Mutating a nanobody against a DUF3850 domain from Eubacteriales

A tyrosine in the long C-terminal loop of the target, a DUF3850 domain-containing protein from Eubacteriales, sits where the binder's CDR3 meets that loop and a neighbouring strand. All structures and outcomes here are model predictions, and none has been tested by experiment.

Target sequence: MKLHELKILPKFYEKVTSGEKRFEIRKDDRHFKVGDLIRLSEFDNDYTGRDCLFEIIYKLDGGNYGLEKGYCILSIKPYRTDTYLGLTR

Starting nanobody (VHH): QVQLQESGGGLVQAGGSLRLSCAASGYTVSTLPNGWYRQAPGKEREFVAAIRKGGNTNYADSVKGRFTISRDNAKNTVYLQMNSLKPEDTAVYYCAAAELKEIIRSYWGQGTQVTVSS

Here is the predicted structure of the unmutated complex.
């Protein structure tokens, strides 16, 4: 299980935290795998100071359906834990 | 909206002390776990100290006995008292809070520089 650190625009941060957006489209330069975690850090010319944590549950590789080869679509879900970055409930 | 603002950083001689403050708005500091992290140039951000909702504290081994995290609920502020400072404590220090609910979220300040000279 690997943690990937990714930037996300404020409007998409709102959509993933609301549950409306349950995917990420990314260049596959990080070797994403099912079961890995992603930390989506809100970024608008600089980090805004908000992030959120998700698990990759499915990966669709590019080269079909209009998705450029070298890109992927990641299906994601909330990752539940009692401890995050050393902070415990 | 949750906001965290650090202050109290600066230049200090080895063996000295500093107190960092983290003023919080948009939540009550006693309702979420809060913590301090640091990042030295060329290194990964590392955990320093945490305080839970119930008040229990936890520290990185490298700072135990020297650093103390606390909070003042009336001022809605989290503190990091740093004593017996060493040059290896030089870093940008960040305050953070986490929501450990259905969606795991964290909130971060912009950081305050601490420089410890020998």
């Amino acid at each position: 299980m690997k943690l990937h650190e990714l930037k996300i625009l404020p409007k998409f941060y709102e959509k993933v935290t609301s549950g409306e957006k349950r995917f990420e489209i990314r260049k596959d330069d990080r070797h994403f795998k099912v079961g890995d975690l992603i930390r989506l850090s809100e970024f608008d010319n600089d980090y805004t100071g908000r992030d959120c944590l998700f698990e990759i549950i499915y990966k669709l590789d590019g080269g079909n359906y209009g998705l450029e080869k070298g890109y992927c679509i990641l299906s994601i879900k909330p990752y539940r834990t009692d401890t995050y970055l050393g902070l415990t409930r | 909206q949750v906001q965290l603002q650090e202050s109290g950083g600066g230049l200090v001689q080895a063996g000295g002390s500093l107190r960092l403050s983290c003023a919080a708005s948009g939540y009550t500091v006693s309702t979420l776990p809060n913590g301090w992290y640091r990042q030295a140039p060329g290194k990964e951000r590392e955990f320093v100290a945490a305080i839970r909702k119930g008040g229990n504290t936890n520290y990185a081994d490298s700072v135990k006995g020297r650093f103390t995290i606390s909070r003042d609920n009336a001022k809605n502020t989290v503190y990091l008292q740093m004593n017996s400072l060493k040059p290896e404590d030089t870093a940008v220090y960040y305050c953070a809070a986490a929501e450990l609910k259905e969606i795991i979220r964290s909130y971060w300040g912009q950081g305050t520089q601490v420089t410890v000279s020998s």

Numbering runs sequentially along each chain, without an antibody scheme. The tyrosine is target Y84, touched by binder L100, I104 and S106. Binder I104, S106 and W108 form backbone hydrogen bonds with target L53, D51 and G49 respectively, much like paired strands. Binder P33, Y37, F47 and R52 meet the target's tail, L85 to R89. Mutations always refer to the binder, and the starting design is the first running best.

Variant 1. R52S+R105L. In CDR2, R52 rests on target T88 and hydrogen-bonds to the backbone of R89; in CDR3, R105 lies against target T17. In the model, the pair appears to compromise binding. S52 hardly reaches the tail, while L105 keeps T17 and adds C52. Binder L100 and S106 also lose target Y84, so a looser hold on the loop may outweigh the added contact.

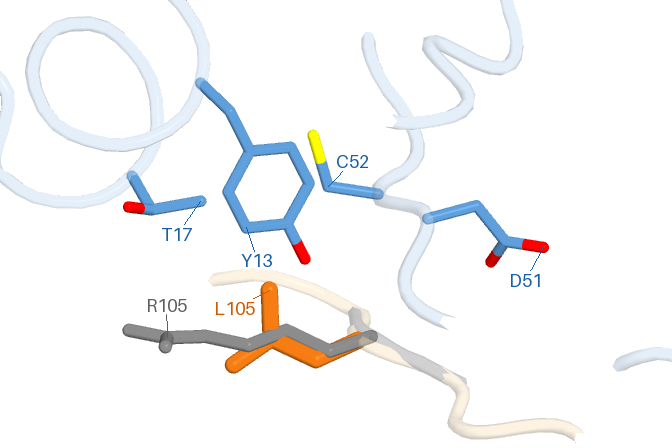
R105L beside target Y13, T17, D51 and C52, with the old side chain gray, the new one orange and target residues blue. Throughout, dashed lines are the polar contacts of just the one model drawn; the description keeps to bonds found in a majority of the models.

Variant 2. R105K+Y107R. R105 touches target T17, and its CDR3 neighbour Y107 lies against target R50. With these mutations, the binder is expected to bind much less strongly. No reliable pose emerges. An arginine facing R50 could be repelled, though the lysine may contribute too.

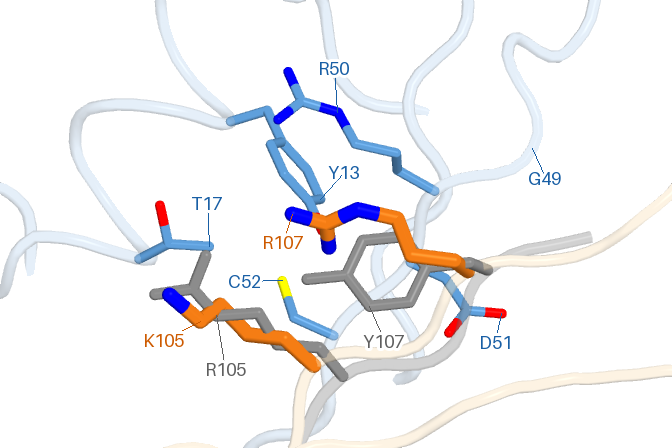
R105K+Y107R with target T17, R50, D51 and C52.

Variant 3. L100W+I104V. L100 contacts target Y84, T88 and R89; I104 pairs with the backbone of L53 and touches L53, T81 and Y84. Predicted affinity increases, and both mutations enter the running best. W100 spreads over target D82, T83 and L87 to R89 and hydrogen-bonds to the backbone of T81. The smaller V104 keeps the backbone pairing and the Y84 contact. Broader coverage of the loop or an easier fit for valine could explain the gain.

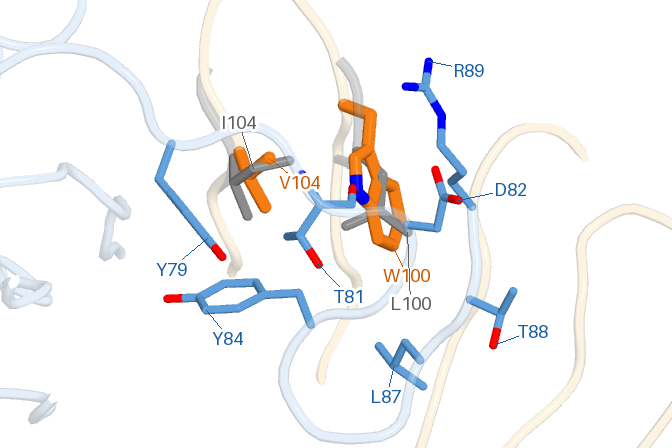
L100W+I104V with target T81, D82, Y84, L87, T88 and R89.

Variant 4. I103M+Y107L. I103 now sits among target T17, F54 and P78, and Y107 covers R50. The computed annotation is strongly affinity-reducing. The model finds no dependable placement for the binder. Both replacements are hydrophobic, which suggests that shape matters at one or both positions.

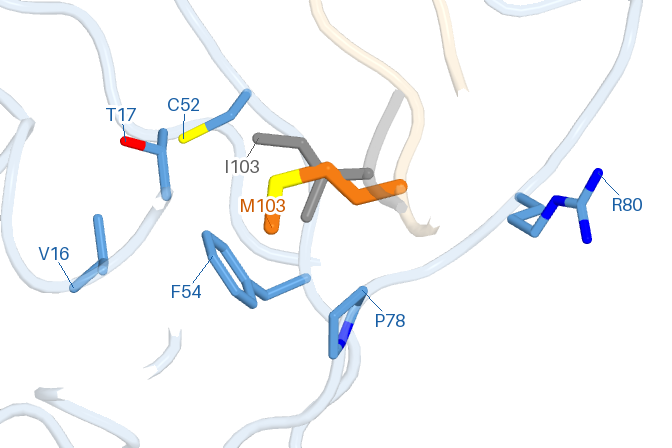
I103M among target T17, C52, F54 and P78.

Variant 5. P33M+I103F. P33 in CDR1 touches target L87, and I103 occupies the T17, F54 and P78 patch. The predicted binding call is a large loss. M33 adds R89 and F103 adds C52, while binder A98 loses L87 and W100 loses T83. The larger side chains may disturb the seating of CDR3, but the contacts do not explain a drop this big.

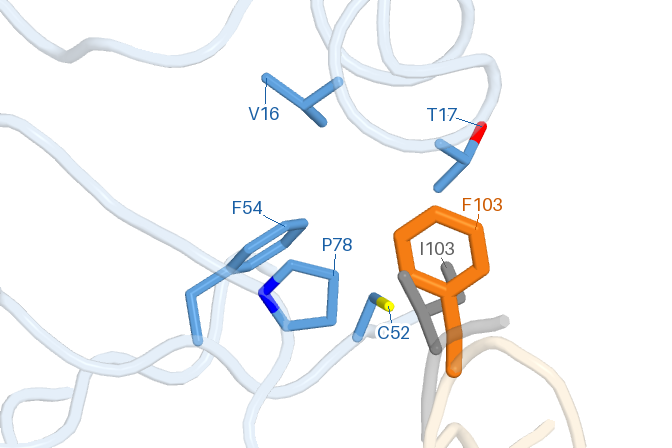
I103F among target T17, C52, F54 and P78.

Variant 6. A96G+S106G. A96, at the base of CDR3, only grazes target L87; S106 bonds to D51 through both backbone and side chain and touches Y84. The pair appears to boost computed binding and joins the running best. G106 gives up the side-chain interactions but keeps the backbone bonds, and G96 remains marginal. Binder A98 gains target Y84 and F47 gains G86, so removing side chains may let the loop settle closer, even though binder R105 now approaches the like-charged target R50.

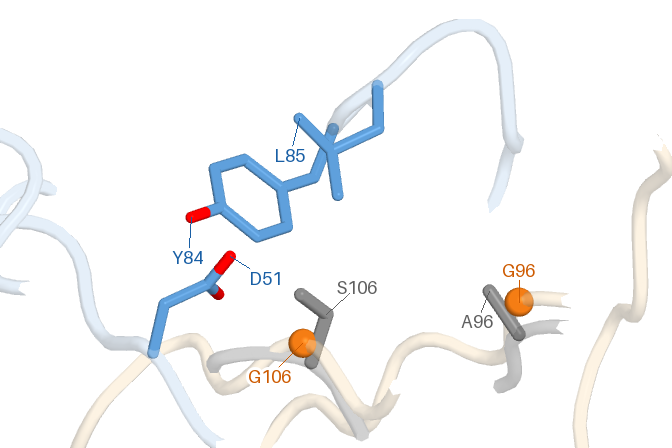
S106G+A96G with target D51, Y84 and L85.

Variant 7. W100H+I103S. W100 covers much of the target loop from T81 to R89, and I103 touches T17 and P78. Edited this way, the binder is predicted to bind far less strongly. The complex has no trustworthy pose. Both residues become smaller and more polar, plausibly removing nonpolar surface that holds CDR3 in place.

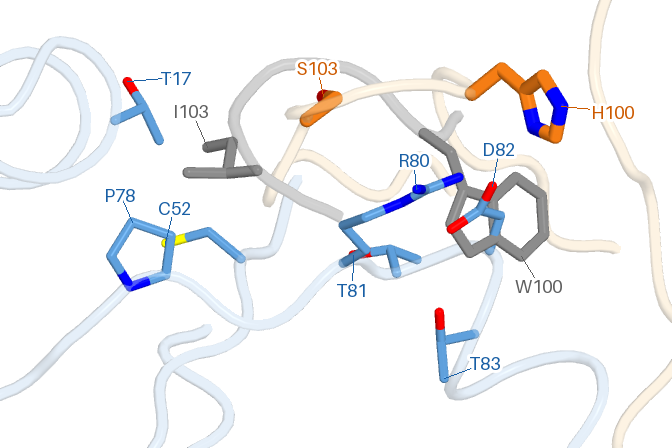
W100H+I103S with target T17, P78, T81, D82 and T83.

Variant 8. G35K+G106N. G35 in CDR1 is just within reach of target L87, and G106 pairs with the backbone of D51. Modelled affinity decreases sharply against the running best. No convincing complex forms. Either glycine may occupy a space too tight for its replacement, and lysine would also put a charge near a leucine.

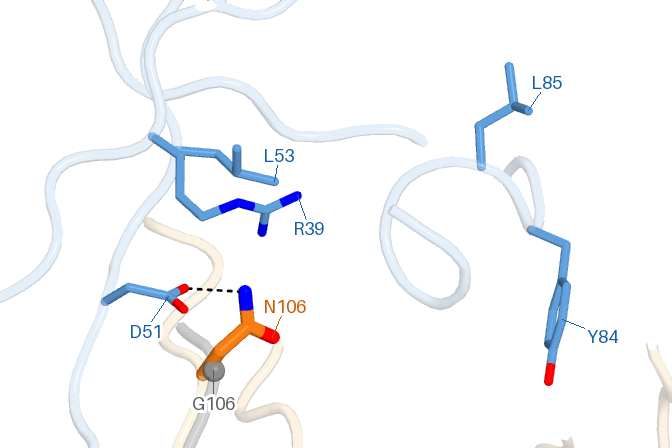
G106N with target D51, L53, Y84 and L85.

Variant 9. A97M+Y107V. A97 in CDR3 has only a glancing contact with target L87, while Y107 lies on R50. The model's annotation is affinity-reducing. M97 gains nothing at the interface, and V107 scarcely reaches G49 and R50. Binder W100 loses Y84, and the backbones of K101 and E102 release target R80. Valine is probably too short to replace a ring lying along an arginine, though methionine may share the cost.

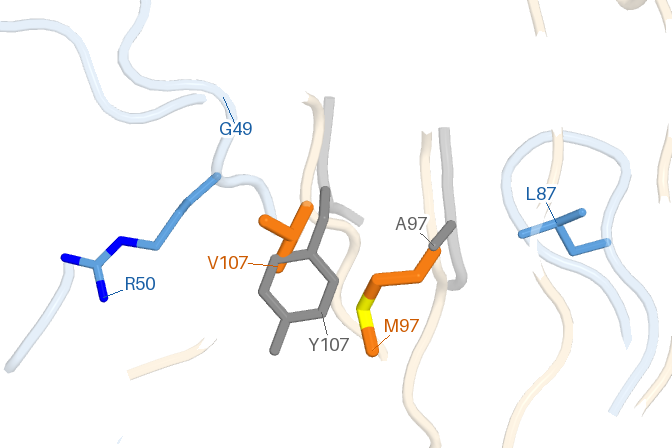
Y107V+A97M with target G49, R50 and L87.

Variant 10. A98T+E102M. A98 in CDR3 touches target Y84 and L87, and the backbone of E102 hydrogen-bonds to R80. The computed call is a loss. Both new residues keep those contacts, but binder W100 loses Y84. Threonine may crowd the tyrosine; the contacts offer little further explanation.

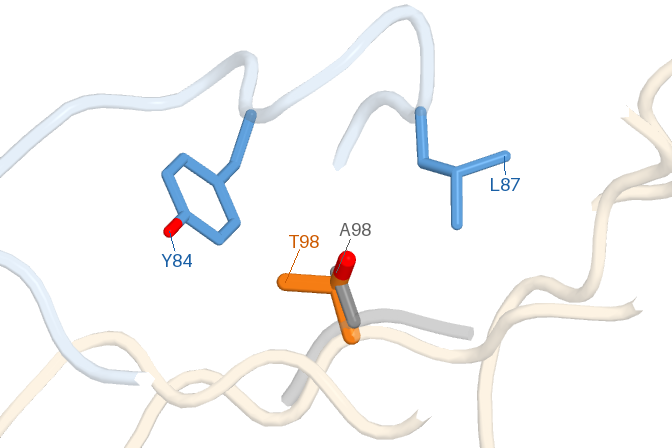
A98T beside target Y84 and L87.

Variant 11. W100G+Y107G. W100 lies across the target's C-terminal loop, and Y107 across R50. In the prediction, the pair appears to compromise binding severely. The binder has no settled pose. Removing both rings probably costs packing surface and leaves CDR3 more flexible.

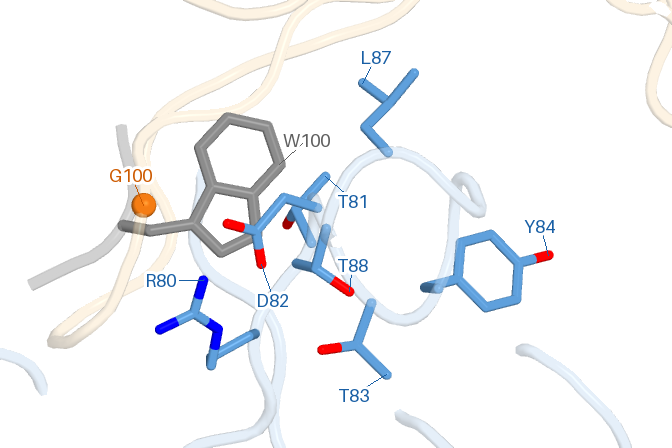
W100G with target T81, D82, T83, Y84, L87 and T88.

Variant 12. G96R+I103A. G96 only brushes target L87, and I103 touches T17 and P78. With these changes, the binder is expected to bind much more weakly. R96 forms a salt bridge with target D51 but comes close to the positive R39, and A103 keeps only P78. The pose shifts, and binder W100 loses T81 and D82. The salt bridge seems not to repay the displacement and lost packing.

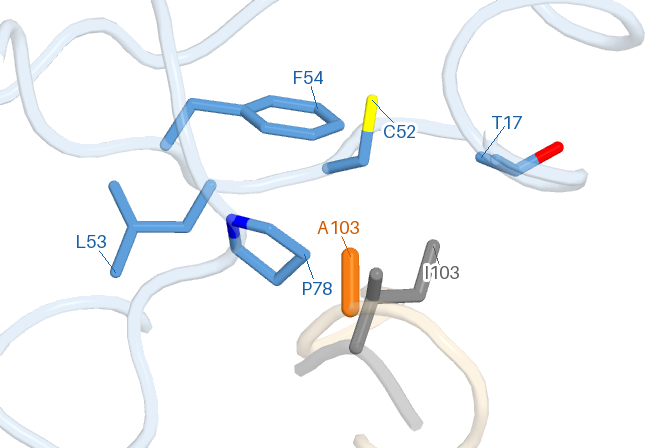
I103A with target T17, F54 and P78.

Variant 13. W100L+E102T. W100 hydrogen-bonds to the backbone of target T81 and spans the loop; E102 holds R80 through its backbone. Predicted affinity increases over the running best, and both mutations are carried forward. The restored L100 contacts Y84, T88 and R89, and its backbone bonds to R89. T102 barely meets P78 and R80, while binder V104 regains side-chain contact with L53. A better-seated CDR3 may matter more than broad coverage, and tryptophan is evidently dispensable in this setting.

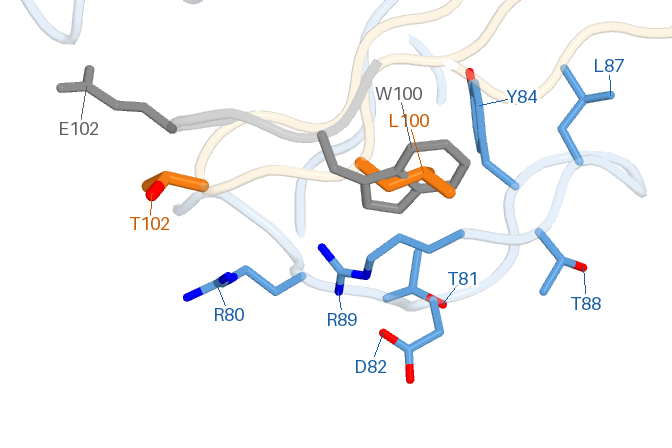
W100L+E102T with target R80, Y84, T88 and R89.

Variant 14. A50L+R105N. A50 in CDR2 lies at the edge of target G86 and L87, and R105 touches T17. The predicted annotation is strongly affinity-reducing. No credible pose is found. Leucine may crowd the tail, or asparagine may be too short to lie along T17.

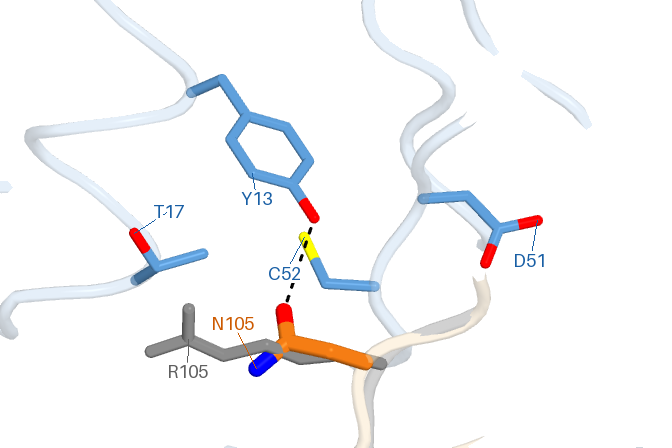
R105N with target Y13, T17, D51 and C52.

Variant 15. R105L+G106K. R105 rests on target T17, and G106 makes backbone bonds to D51. The modelled binding call is a large loss. The binder cannot be placed with confidence. R105L is compatible with a pose in variant 1, which casts suspicion on lysine: despite the nearby acidic D51, it may simply not fit.

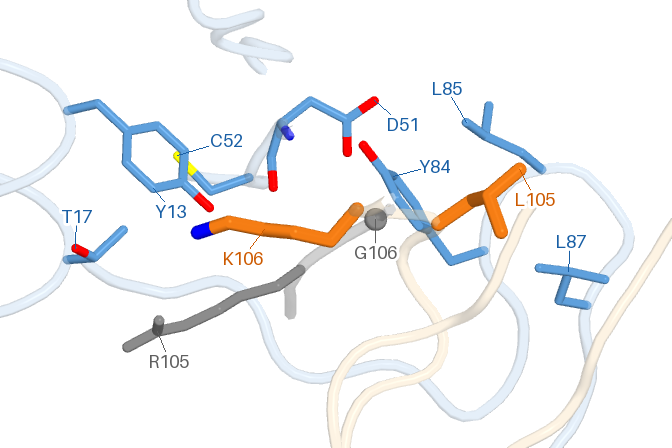
R105L+G106K laid onto the earlier design's pose, with target T17, D51, Y84 and L85.

Variant 16. R52Q+V104L. R52 touches target T88; V104 pairs with the backbone of L53 and sits against L53 and Y84. The pair appears to compromise computed binding heavily. The pose moves, Q52 has no lasting contact, and L104 loses the backbone pairing and only skims the target. Valine and isoleucine both branch next to the backbone and favor strand geometry, which leucine may support less well, although R52Q could also contribute.

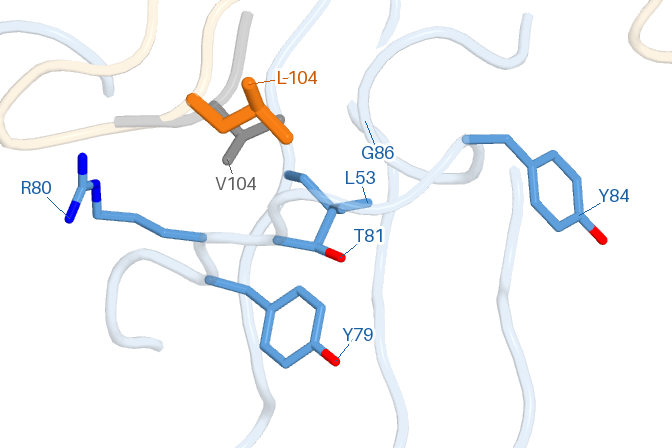
V104L with target L53, T81 and Y84.

Variant 17. A50F+I103D. A50 sits just off target G86 and L87, and I103 touches T17 and P78. So mutated, the binder is predicted to bind far less strongly. No reliable complex results. Aspartate brings charge to a largely nonpolar patch, and phenylalanine, like leucine earlier, may be too bulky at position 50.

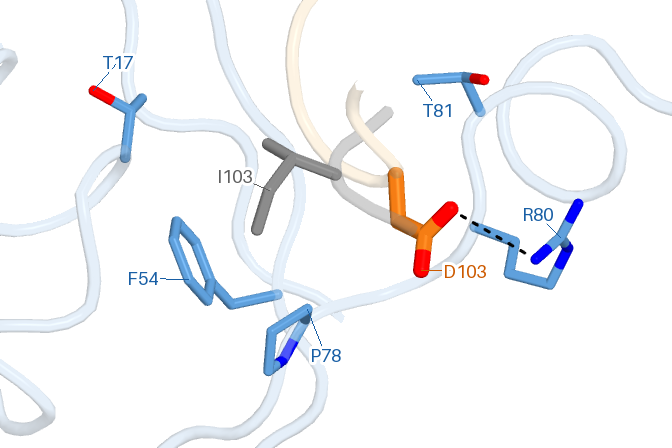
I103D with target T17, F54, P78 and R80.

Variant 18. L100M+I103V. L100 contacts target Y84, T88 and R89, with a backbone bond to R89; I103 touches T17 and P78. Computed affinity decreases steeply against the running best. V103 keeps both contacts and adds F54, whereas M100 lies on D82 and Y84 and lets go of T88 and R89. Releasing the tail is a plausible cause, but the effect of valine is not isolated.

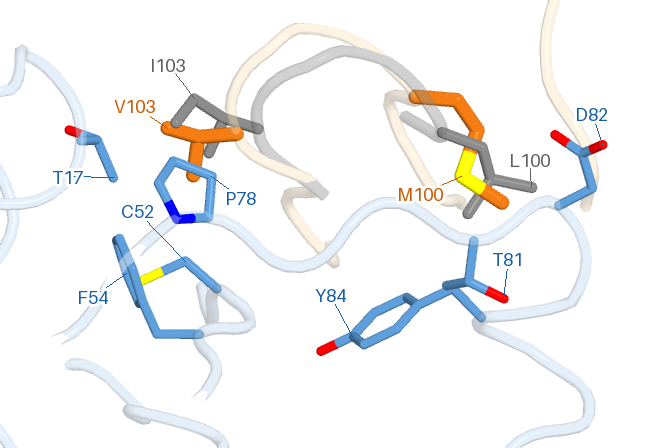
L100M+I103V with target T17, F54, P78, D82 and Y84.

The overall best is variant 13, which differs from the start by A96G+E102T+I104V+S106G. It is predicted to bind far better than the start, and its modelled interface is confident.

Final sequence: QVQLQESGGGLVQAGGSLRLSCAASGYTVSTLPNGWYRQAPGKEREFVAAIRKGGNTNYADSVKGRFTISRDNAKNTVYLQMNSLKPEDTAVYYCGAAELKTIVRGYWGQGTQVTVSS

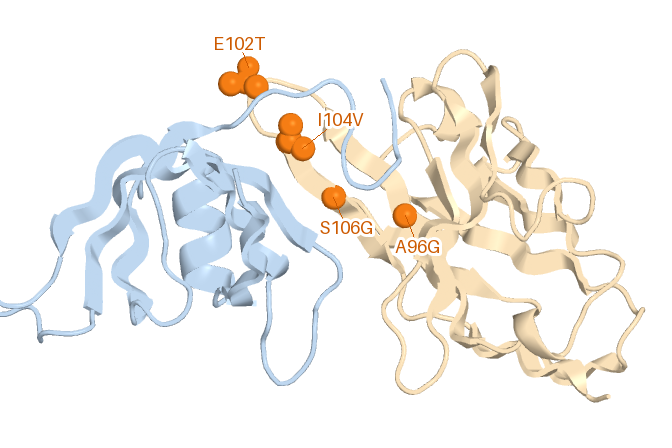
The whole final complex, with the target pale blue, the binder pale orange and side chains that differ from the start as orange spheres.

The predictions favor a binder whose CDR3 pairs backbone to backbone with the target's strand edge, through V104, G106 and the following W108. Position 104 suits a compact, beta-branched side chain, and glycine is favored at 96 and 106. On the target's tail, binder L100 holds Y84, T88 and R89, supported by P33, Y37, F47, R52 and A98. Tryptophan also serves at 100, and the starting salt bridge from binder E102 to target R80 appears unnecessary.

The predictions also favor keeping binder I103 against target T17 and P78, R105 along T17, and the ring of Y107 on R50. Every variant replacing one of these, or binder R52, fares worse, although mutations always come in pairs and individual blame remains an inference. Things to avoid are bulk or charge at binder positions 35, 50, 96 and 106, polar residues at 103, and new contacts that come at the cost of the backbone pairing or the hold on the tail.